Interviewer: The target is 2-amino-4-hydroxy-6-hydroxymethyldihydropteridine pyrophosphokinase from a Verrucomicrobiota bacterium.

Target sequence: MGCPAEAGAVRHAGRAWSQVKVGISLGSNVGDRLQHLQHAKNYLLSLSPERWHRASPVYETEPVDCPAGAEKFLNAVLEIEFTGAPRTLLKKLLAYEKAHGRDRAAGPNAPRTIDLDILYFGEKEVLEKDLVIPHPRLAGRRFVLVPLSTICPDRIIKGTGKTVRQLLRELPAREVRFVQQDW

Starting minibinder: MPSEVRRLSRREKRRLARALIRRDYRGRPIQSLYDAIVGFRAMARRAPPRRRRILLALARYFARELARRRAAQ

A model of the two together, with the target as the first chain:
């Protein structure tokens, strides 16, 4: 067996699309926040061949610049494998968010129960239309970098020249409270 | 210099900035804009010239929006 033909097949060798690792941030501050994260995780695993993934713990963070009484966020990060274009993944995430938002007569502006953001997509850099990869807010968000550091601390975020650990160290301390490991 | 990102017109850069600003659905408008400015500048630090120019332009559009929201609050 000279090469792993069924897994990791390379595209330009005339075989099936190779999978790339993609990082996705999950957040919820409406309703049963943990359940919303769990349902989104299950959906994202369905996109990953053989349900391969790495999942961070769930953390809780204070809402910042929010109206008084805003609920705290639950946040986590998931890494999956994905075959396809970055825009294809974006469309799937947006469709999921829309399908799982509030079912009210408020129309397309209704608050969503779950936020899904593409953090990185293999080693790609994307600057087009409504998509920027790596995520433009990644380097400035402790509530993303803390969970991401539990699964990919030494990953270099493309364009920055810095690892997740290094980026996290550069941010002001702000509490990101551990909630639970499994979800 | 490899062209991994095509040249974007001023209008295209503005459209991209507006779309990215609208994607902040978590109700953190000031912090979200600030986080993005930090991120764009961090990514621009080691980017090729064309990509760096786009990233810095996005940072400027976000900074303008941040100033507008602070003034309107």
């Amino acid at each position: 067996m000279g090469c792993p033909a069924e897994a990791g097949a390379v595209r330009h060798a005339g075989r099936a699309w190779s999978q790339v690792k993609v990082g996705i941030s999950l957040g919820s501050n409406v309703g049963d926040r943990l359940q919303h994260l769990q349902h989104a995780k299950n959906y994202l695993l369905s996109l990953s061949p053989e349900r391969w993934h790495r999942a961070s713990p769930v953390y809780e963070t204070e809402p910042v610049d929010c109206p008084a009484g805003a609920e705290k966020f639950l946040n986590a990060v998931l890494e999956i494998e994905f075959t396809g274009a970055p825009r294809t993944l974006l469309k799937k995430l947006l469709a999921y968010e829309k399908a799982h938002g509030r079912d009210r007569a408020a129309g397309p502006n209704a608050p969503r129960t779950i936020d899904l953001d593409i953090l990185y997509f293999g080693e790609k850099e994307v600057l087009e239309k409504d998509l920027v990869i790596p995520h433009p807010r990644l380097a400035g968000r402790r509530f993303v970098l803390v969970p991401l550091s539990t699964i990919c601390p030494d990953r270099i975020i493309k364009g920055t020249g810095k690892t997740v650990r290094q980026l996290l160290r550069e941010l002001p301390a702000r509490e990101v409270r551990f909630v639970q490991q499994d979800w | 210099m490899p062209s991994e990102v095509r040249r974007l017109s001023r209008r295209e850069k503005r459209r991209l900035a507006r779309a990215l600003i609208r994607r902040d659905y978590r109700g953190r408008p000031i912090q979200s804009l600030y986080d993005a400015i930090v991120g764009f500048r961090a990514m621009a630090r080691r980017a090729p010239p064309r990509r760096r120019r786009i990233l810095l332009a996005l940072a400027r559009y976000f900074a303008r929006e941040l100033a507008r929201r602070r003034a309107a609050q």

Designer: All structures and binding effects here come from computation, not measurement.

Interviewer: The first trial gives the binder serine in place of Ile30 and alanine in place of Leu55. Does that strengthen its hold?

Designer: No, predicted binding gets much weaker, so the starting design stays. Ile30, in the binder's second helix, rests against the target's Asp65, and Leu55, in the third, against the target's Leu127. The variant has no reliable pose, but shrinking both side chains plausibly removes nonpolar contact.

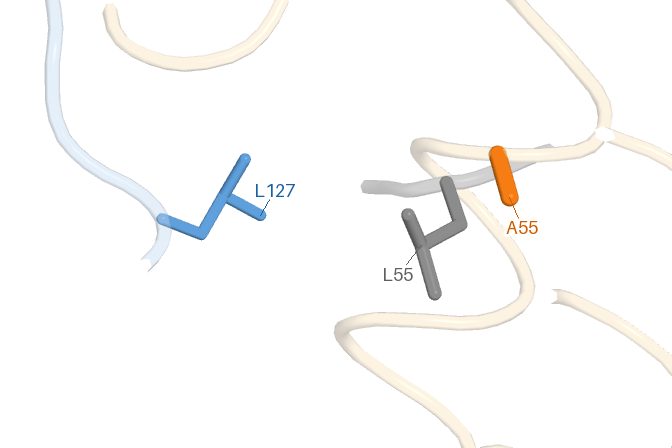
Alanine in place of Leu55 by the target's Leu127, with the old side chain gray, the new orange and target residues blue. Each close-up shows one of several predicted models, with close polar atoms joined by dashes; the discussion ignores those that don't recur across predictions.

Interviewer: With histidine in place of Leu16 and valine in place of Ala36, would binding remain the same?

Designer: No, it is predicted to decrease sharply, and both are dropped. Leu16, in the first helix, lies along the target's Leu127 to Asp130 and Val132, while Ala36 only grazes the target's Pro136 and Arg137. No dependable pose emerges, though a polar ring may suit that leucine's seat poorly.

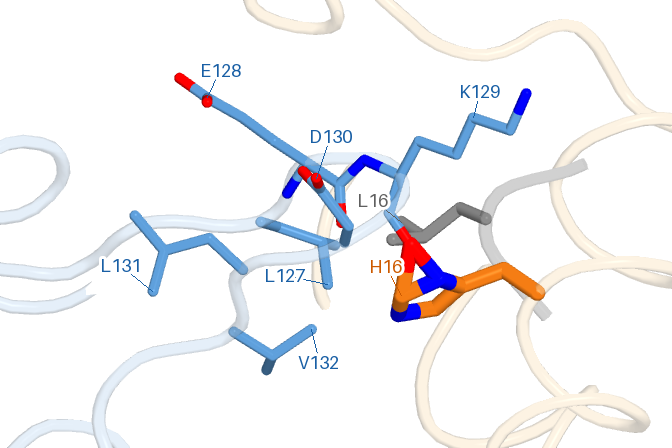
Histidine in place of Leu16, with target residues Leu127 through Val132.

Interviewer: Would alanine in place of Leu20, with glutamate in place of Arg28, bind weaker or stronger?

Designer: Much weaker, the prediction says, so neither stays. Leu20 covers the target's Asp130 and Val132, and Arg28, in a loop, brushes the target's Phe73. With the new pose uncertain, I can't separate the lost bulk from the reversed charge.

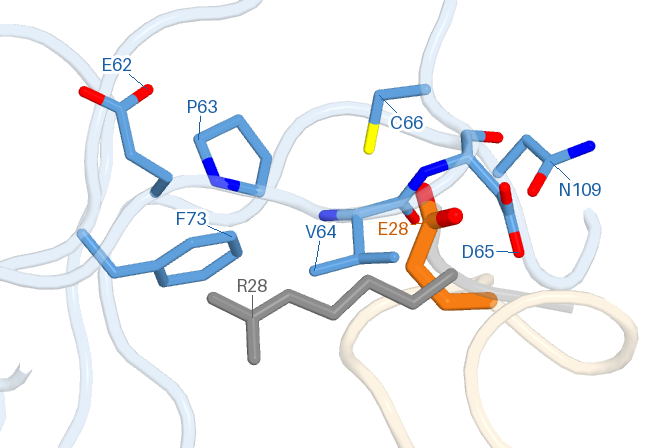
Glutamate in place of Arg28, with the target's Asp65, Phe73 and Asn109.

Interviewer: Do glycine in place of Ala19 and alanine in place of Val38 make the binder stickier?

Designer: No, about equally sticky in the model, and they aren't kept. Position 19 loosens its contact with the target's Asp130, and position 38 loses a faint touch on the target's Gly140. Neither contact seems essential.

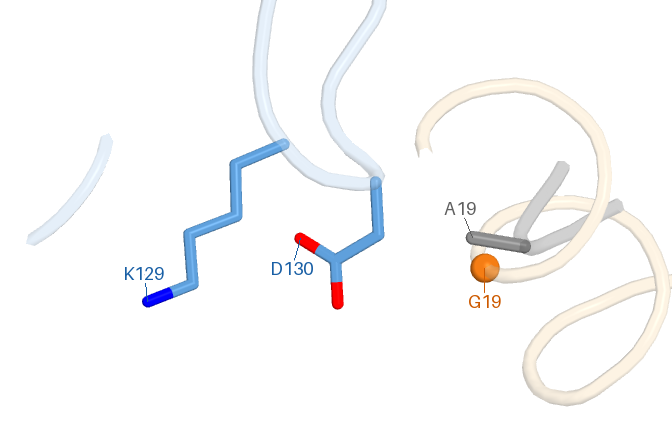
Glycine in place of Ala19, with the target's Lys129 and Asp130.

Interviewer: Do isoleucine in place of Lys13 and alanine in place of Ser32 strengthen the hold?

Designer: Yes, predicted binding strengthens greatly, making this the best design so far. Position 13, in the first helix, has no lasting target contact either way. Ser32, in the second, hydrogen-bonds to the target's Arg137 and Arg141, which alanine merely skims. Meanwhile the binder's Tyr25 gains a hydrogen bond to Arg137, and its Arg23 and Pro29 settle against the target's Asp130 and Asp65, respectively. Those gains may outweigh the lost bonds, but neither substitution can be credited alone.

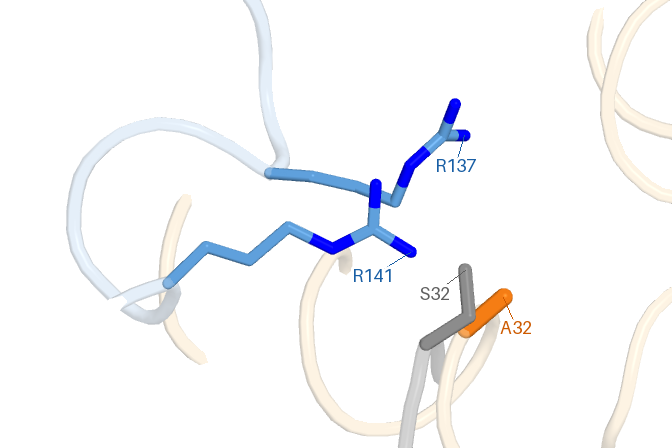
Alanine in place of Ser32, with the target's Arg137 and Arg141.

Interviewer: If threonine in place of Leu20 and leucine in place of Gly27 were the only differences from that design, would binding remain the same?

Designer: No, it is expected to fall steeply, and both are discarded. The binder shifts. Position 20 trades the target's Asp130 and Val132 for a backbone hydrogen bond to its Arg137, and loop position 27 leaves the target's Pro108 and Asn109. The binder's Arg23 finds new salt bridges, but its Leu16 loses contacts, suggesting that the first helix is unseated.

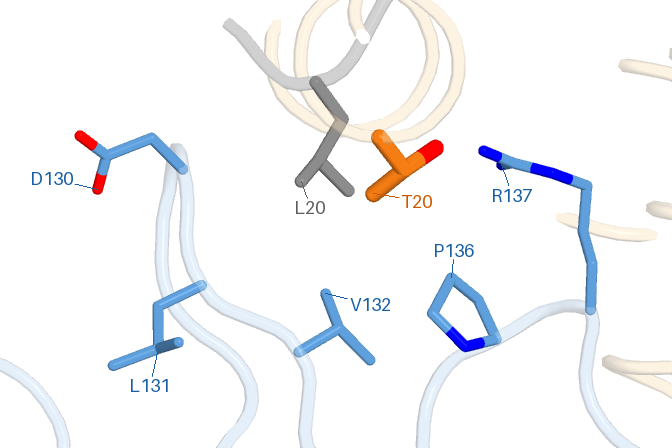
Threonine in place of Leu20, with the target's Asp130, Val132 and Arg137.

Interviewer: Would alanine in place of Arg15, with lysine in place of Arg46, bind weaker or stronger?

Designer: Stronger, by the prediction, and this becomes the best design so far. Position 15 grazes the target's Lys129 before and after. Lys46, in a loop, keeps the backbone-to-backbone hydrogen bond with the target's Gly159 and adds contact with its Thr160. That snugger fit could help, as could removing a positive charge near Lys129.

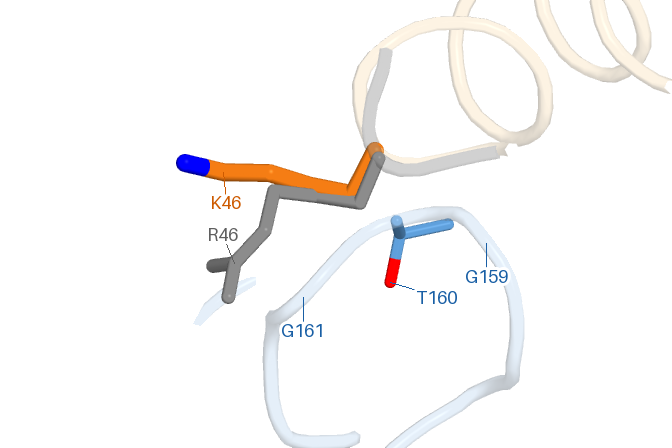
Lysine in place of Arg46, with the target's Gly159, Thr160 and Gly161.

Interviewer: Do tyrosine in place of Met43 and alanine in place of Lys46 make it stickier?

Designer: No, less sticky in the model, so Met43 and Lys46 stay. In the second helix, tyrosine keeps methionine's contact with the target's Pro134, reaches its His135 and Thr160, and hydrogen-bonds to the His135 backbone. But Ala46 loses the bond to the target's Gly159 and its own Thr160 contact, which may cost more than tyrosine adds.

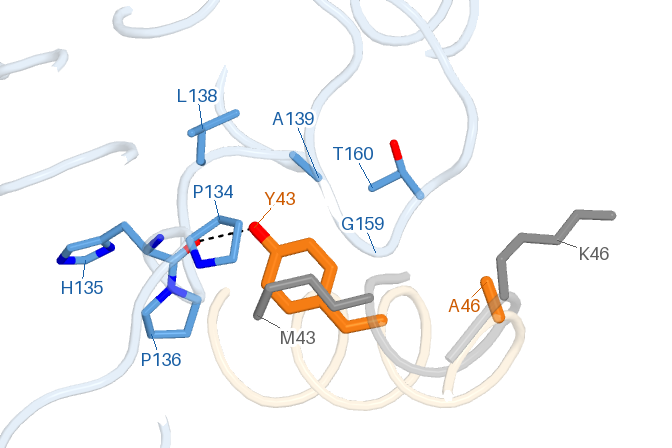
Tyrosine in place of Met43 and alanine in place of Lys46, with the target's Pro134, His135, Gly159 and Thr160.

Interviewer: Do arginine in place of Glu4 and asparagine in place of Arg23 strengthen the hold?

Designer: No, modelled binding gets far weaker, and neither is retained. Arg4, in the opening loop, adds just a faint touch on the target's Glu125. Arg23, in the first helix, lies against the target's Leu90 and Leu94 and holds its Asp130 by a salt bridge and a hydrogen bond to the backbone. Short, neutral asparagine keeps almost none of this, a likely cause.

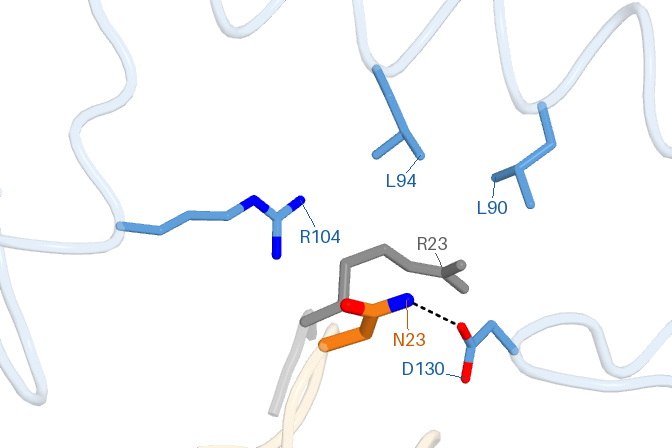
Asparagine in place of Arg23, with the target's Leu90, Leu94 and Asp130.

Interviewer: With lysine in place of Arg26 and serine in place of Ala36, would binding remain the same?

Designer: No, it is predicted to decrease, so both go. Loop position 26 loses a glancing contact with the target's Arg112, and serine skims the target's Pro136 and Arg137 just as alanine does. The contacts don't explain this one.

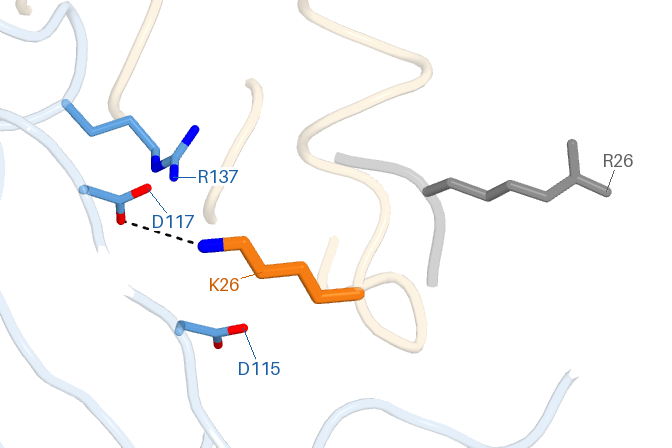
Lysine in place of Arg26 with the target's Asp115, Asp117 and Arg137, the old binder overlaid on the new pose.

Interviewer: Would alanine in place of Leu16, with isoleucine in place of Met43, bind weaker or stronger?

Designer: Far weaker, going by the model, and neither is kept. There is no trustworthy pose. Alanine probably cannot span the target's Leu127 to Val132 as leucine does, and branched isoleucine may fit the target's Pro134 less well than flexible methionine.

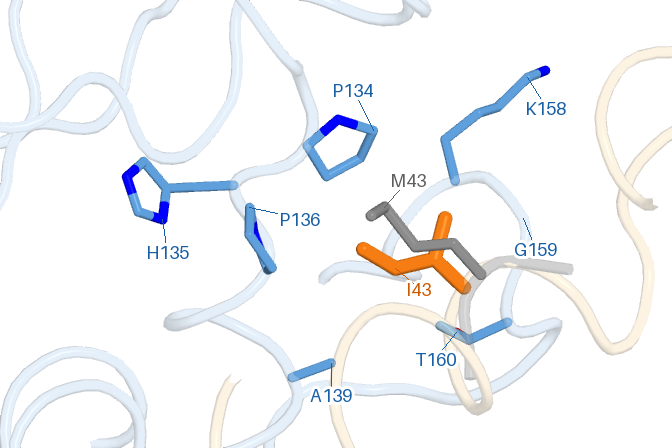
Isoleucine in place of Met43, with the target's Pro134, His135 and Pro136.

Interviewer: Do isoleucine in place of Leu8 and proline in place of Gly27 make it stickier?

Designer: No, much less sticky as computed, so both are dropped. Position 8 loses its light touch on the target's Leu127, and position 27 drifts from the target's Asn109 toward its Cys66. The whole binder moves, pulling its Leu16 off the target's Leu127 and Asp130. Both trials replacing Gly27 shift the pose, so that loop may need glycine's flexibility.

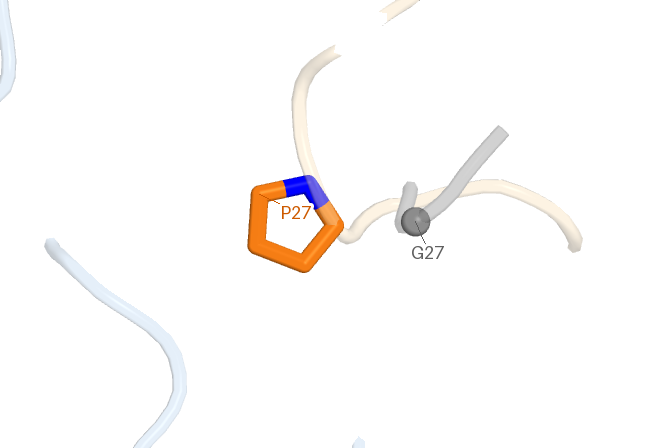
Proline in place of Gly27, the old binder overlaid on the new pose, with no target residue near enough to draw.

Interviewer: Do isoleucine in place of Ala36 and glutamate in place of Arg45 strengthen the hold?

Designer: No, predicted binding gets much weaker, and they are left behind. Both sit in the second helix. Isoleucine presses against the target's Pro136 and Arg137, while glutamate meets the target's Thr160 and removes a like-charge pairing with its Lys162. Yet the binder's Leu16 and Leu20 lose the target's Asp130. Perhaps the added bulk levers the first helix away.

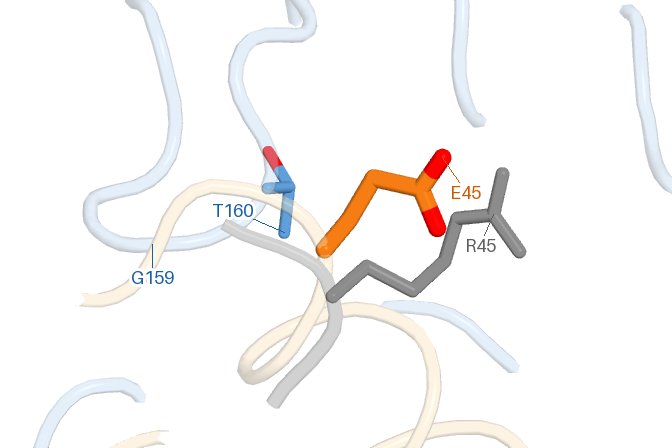
Glutamate in place of Arg45, with the target's Gly159 and Thr160.

Interviewer: With threonine in place of Pro29 and isoleucine in place of Leu58, would binding remain the same?

Designer: No, a large decrease is predicted, so neither stays. Pro29 nestles against the target's Asp65 and Cys66, while Leu58, in the third helix, just reaches the target's Leu127 and Val132. The variant can't be placed reliably, but proline's ring may help shape its loop.

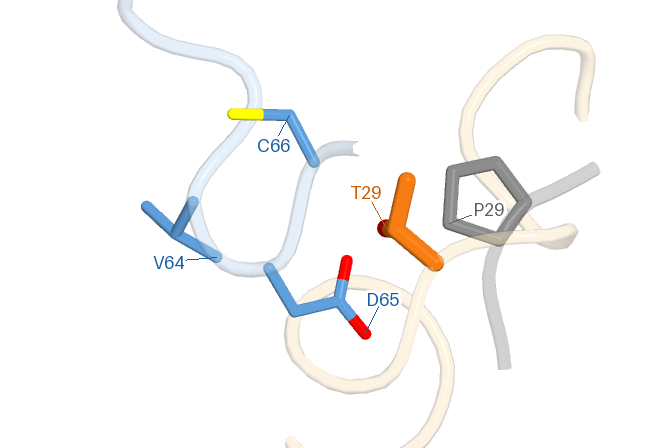
Threonine in place of Pro29, with the target's Val64, Asp65 and Cys66.

Interviewer: Would histidine in place of Gln31, with threonine in place of Ala42, bind weaker or stronger?

Designer: Weaker, as modelled, and neither is adopted. Histidine keeps glutamine's contact with the target's Val64 and adds hydrogen bonds to its Asp65 and Arg141. Farther along the second helix, threonine still grazes the target's Gly159 and Thr160. But the binder's Met43 leaves the target's Pro134, and its Lys46 loses the Gly159 bond, possibly through crowding by threonine.

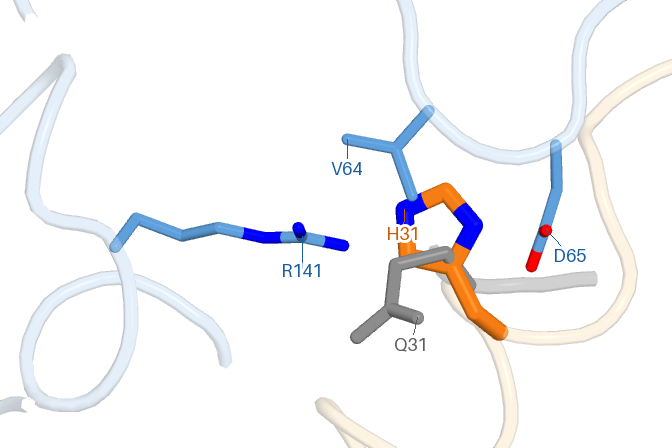
Histidine in place of Gln31, with the target's Val64, Asp65 and Arg141.

Interviewer: Do glutamate in place of Leu8 and serine in place of Asp24 make it stickier?

Designer: No, about equally sticky by prediction, so the best design so far stands. They give up faint contacts with the target's Leu127 and Arg137, respectively. The first helix loses some contact with the target's Asp130 and Val132 but gains some with its Lys129, apparently an even trade.

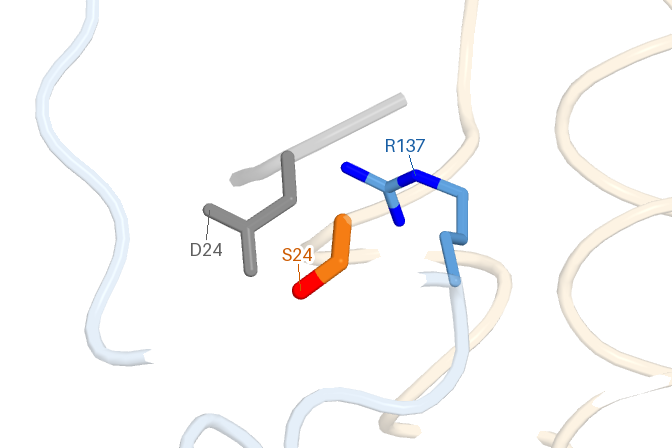
Serine in place of Asp24, with the target's Arg137.

Interviewer: Do phenylalanine in place of Leu8 and tryptophan in place of Leu58 strengthen the hold?

Designer: No, computed binding gets far weaker, and both leucines stay. Each lies at the fringe of the target's Leu127. No convincing pose forms, though the large rings might crowd the interface or disturb the binder's fold.

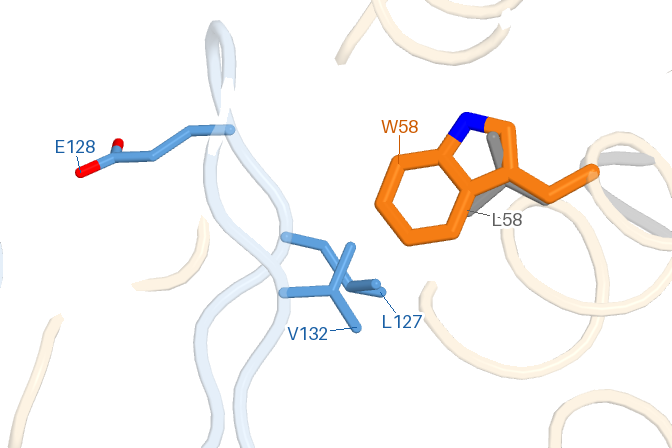
Tryptophan in place of Leu58 with the target's Leu127, Glu128 and Val132, the variant overlaid on the earlier pose.

Interviewer: With tyrosine in place of Arg45 and valine in place of Lys46, would binding remain the same?

Designer: No, it is expected to drop sharply, and neither is kept. Tyrosine removes the like charge near the target's Lys162 but finds no lasting contact. Valine still meets the target's Thr160 but loses the backbone bond to its Gly159, and the binder's Met43 leaves the target's Pro134. Branched valine may favor a different loop shape.

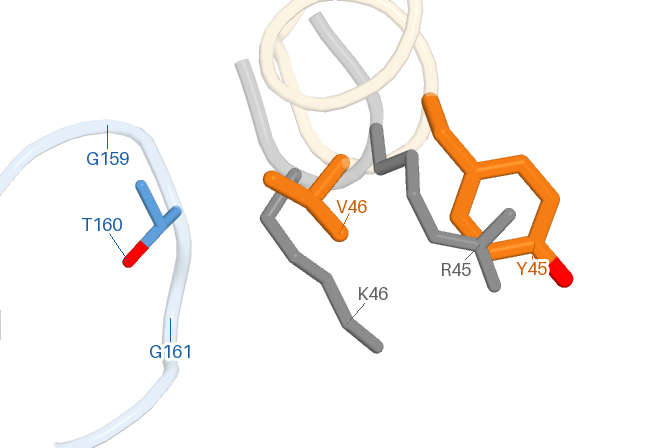
Valine in place of Lys46 and tyrosine in place of Arg45, with the target's Gly159, Thr160 and Gly161.

Interviewer: Which design is best overall?

Designer: The one carrying Ile13, Ala15, Ala32 and Lys46, predicted to bind far better than the start: MPSEVRRLSRREIRALARALIRRDYRGRPIQALYDAIVGFRAMARKAPPRRRRILLALARYFARELARRRAAQ

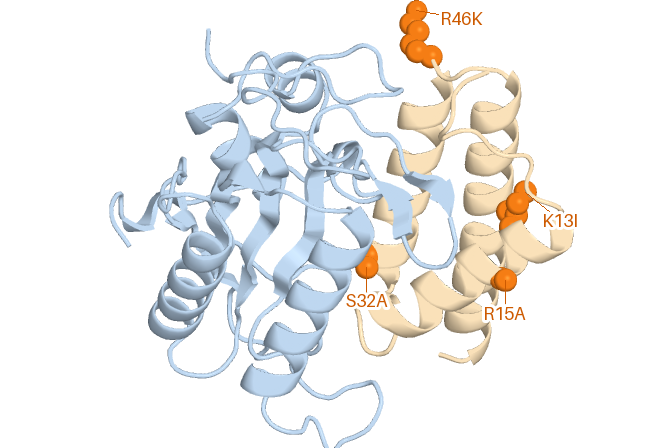
The final complex, target pale blue and binder pale orange, with side chains changed from the start as orange spheres.

Interviewer: What does this target want from a binder?

Designer: The predictions favor leucines at binder positions 16, 20 and 55 along the target's Leu127 to Val132, and a long, positive Arg23 spanning its Leu90, Leu94 and Asp130. The binder's Tyr25 and Asp35 offer polar partners to the target's Arg137 and Arg141, while its Phe40 and Met43 give nonpolar cover to the target's Val132, Pro134 and Pro136. The models also favor Gly27 and Pro29 in the binder's loop, small alanines at 32, 36 and 42, and Lys46 with its backbone bonded to the target's Gly159.

They argue against shrinking the anchoring side chains, adding bulk at 36 or 58, or gaining a hydrogen bond or easing a charge clash at the expense of established contacts. Since every substitution comes paired, each single-position preference remains an inference.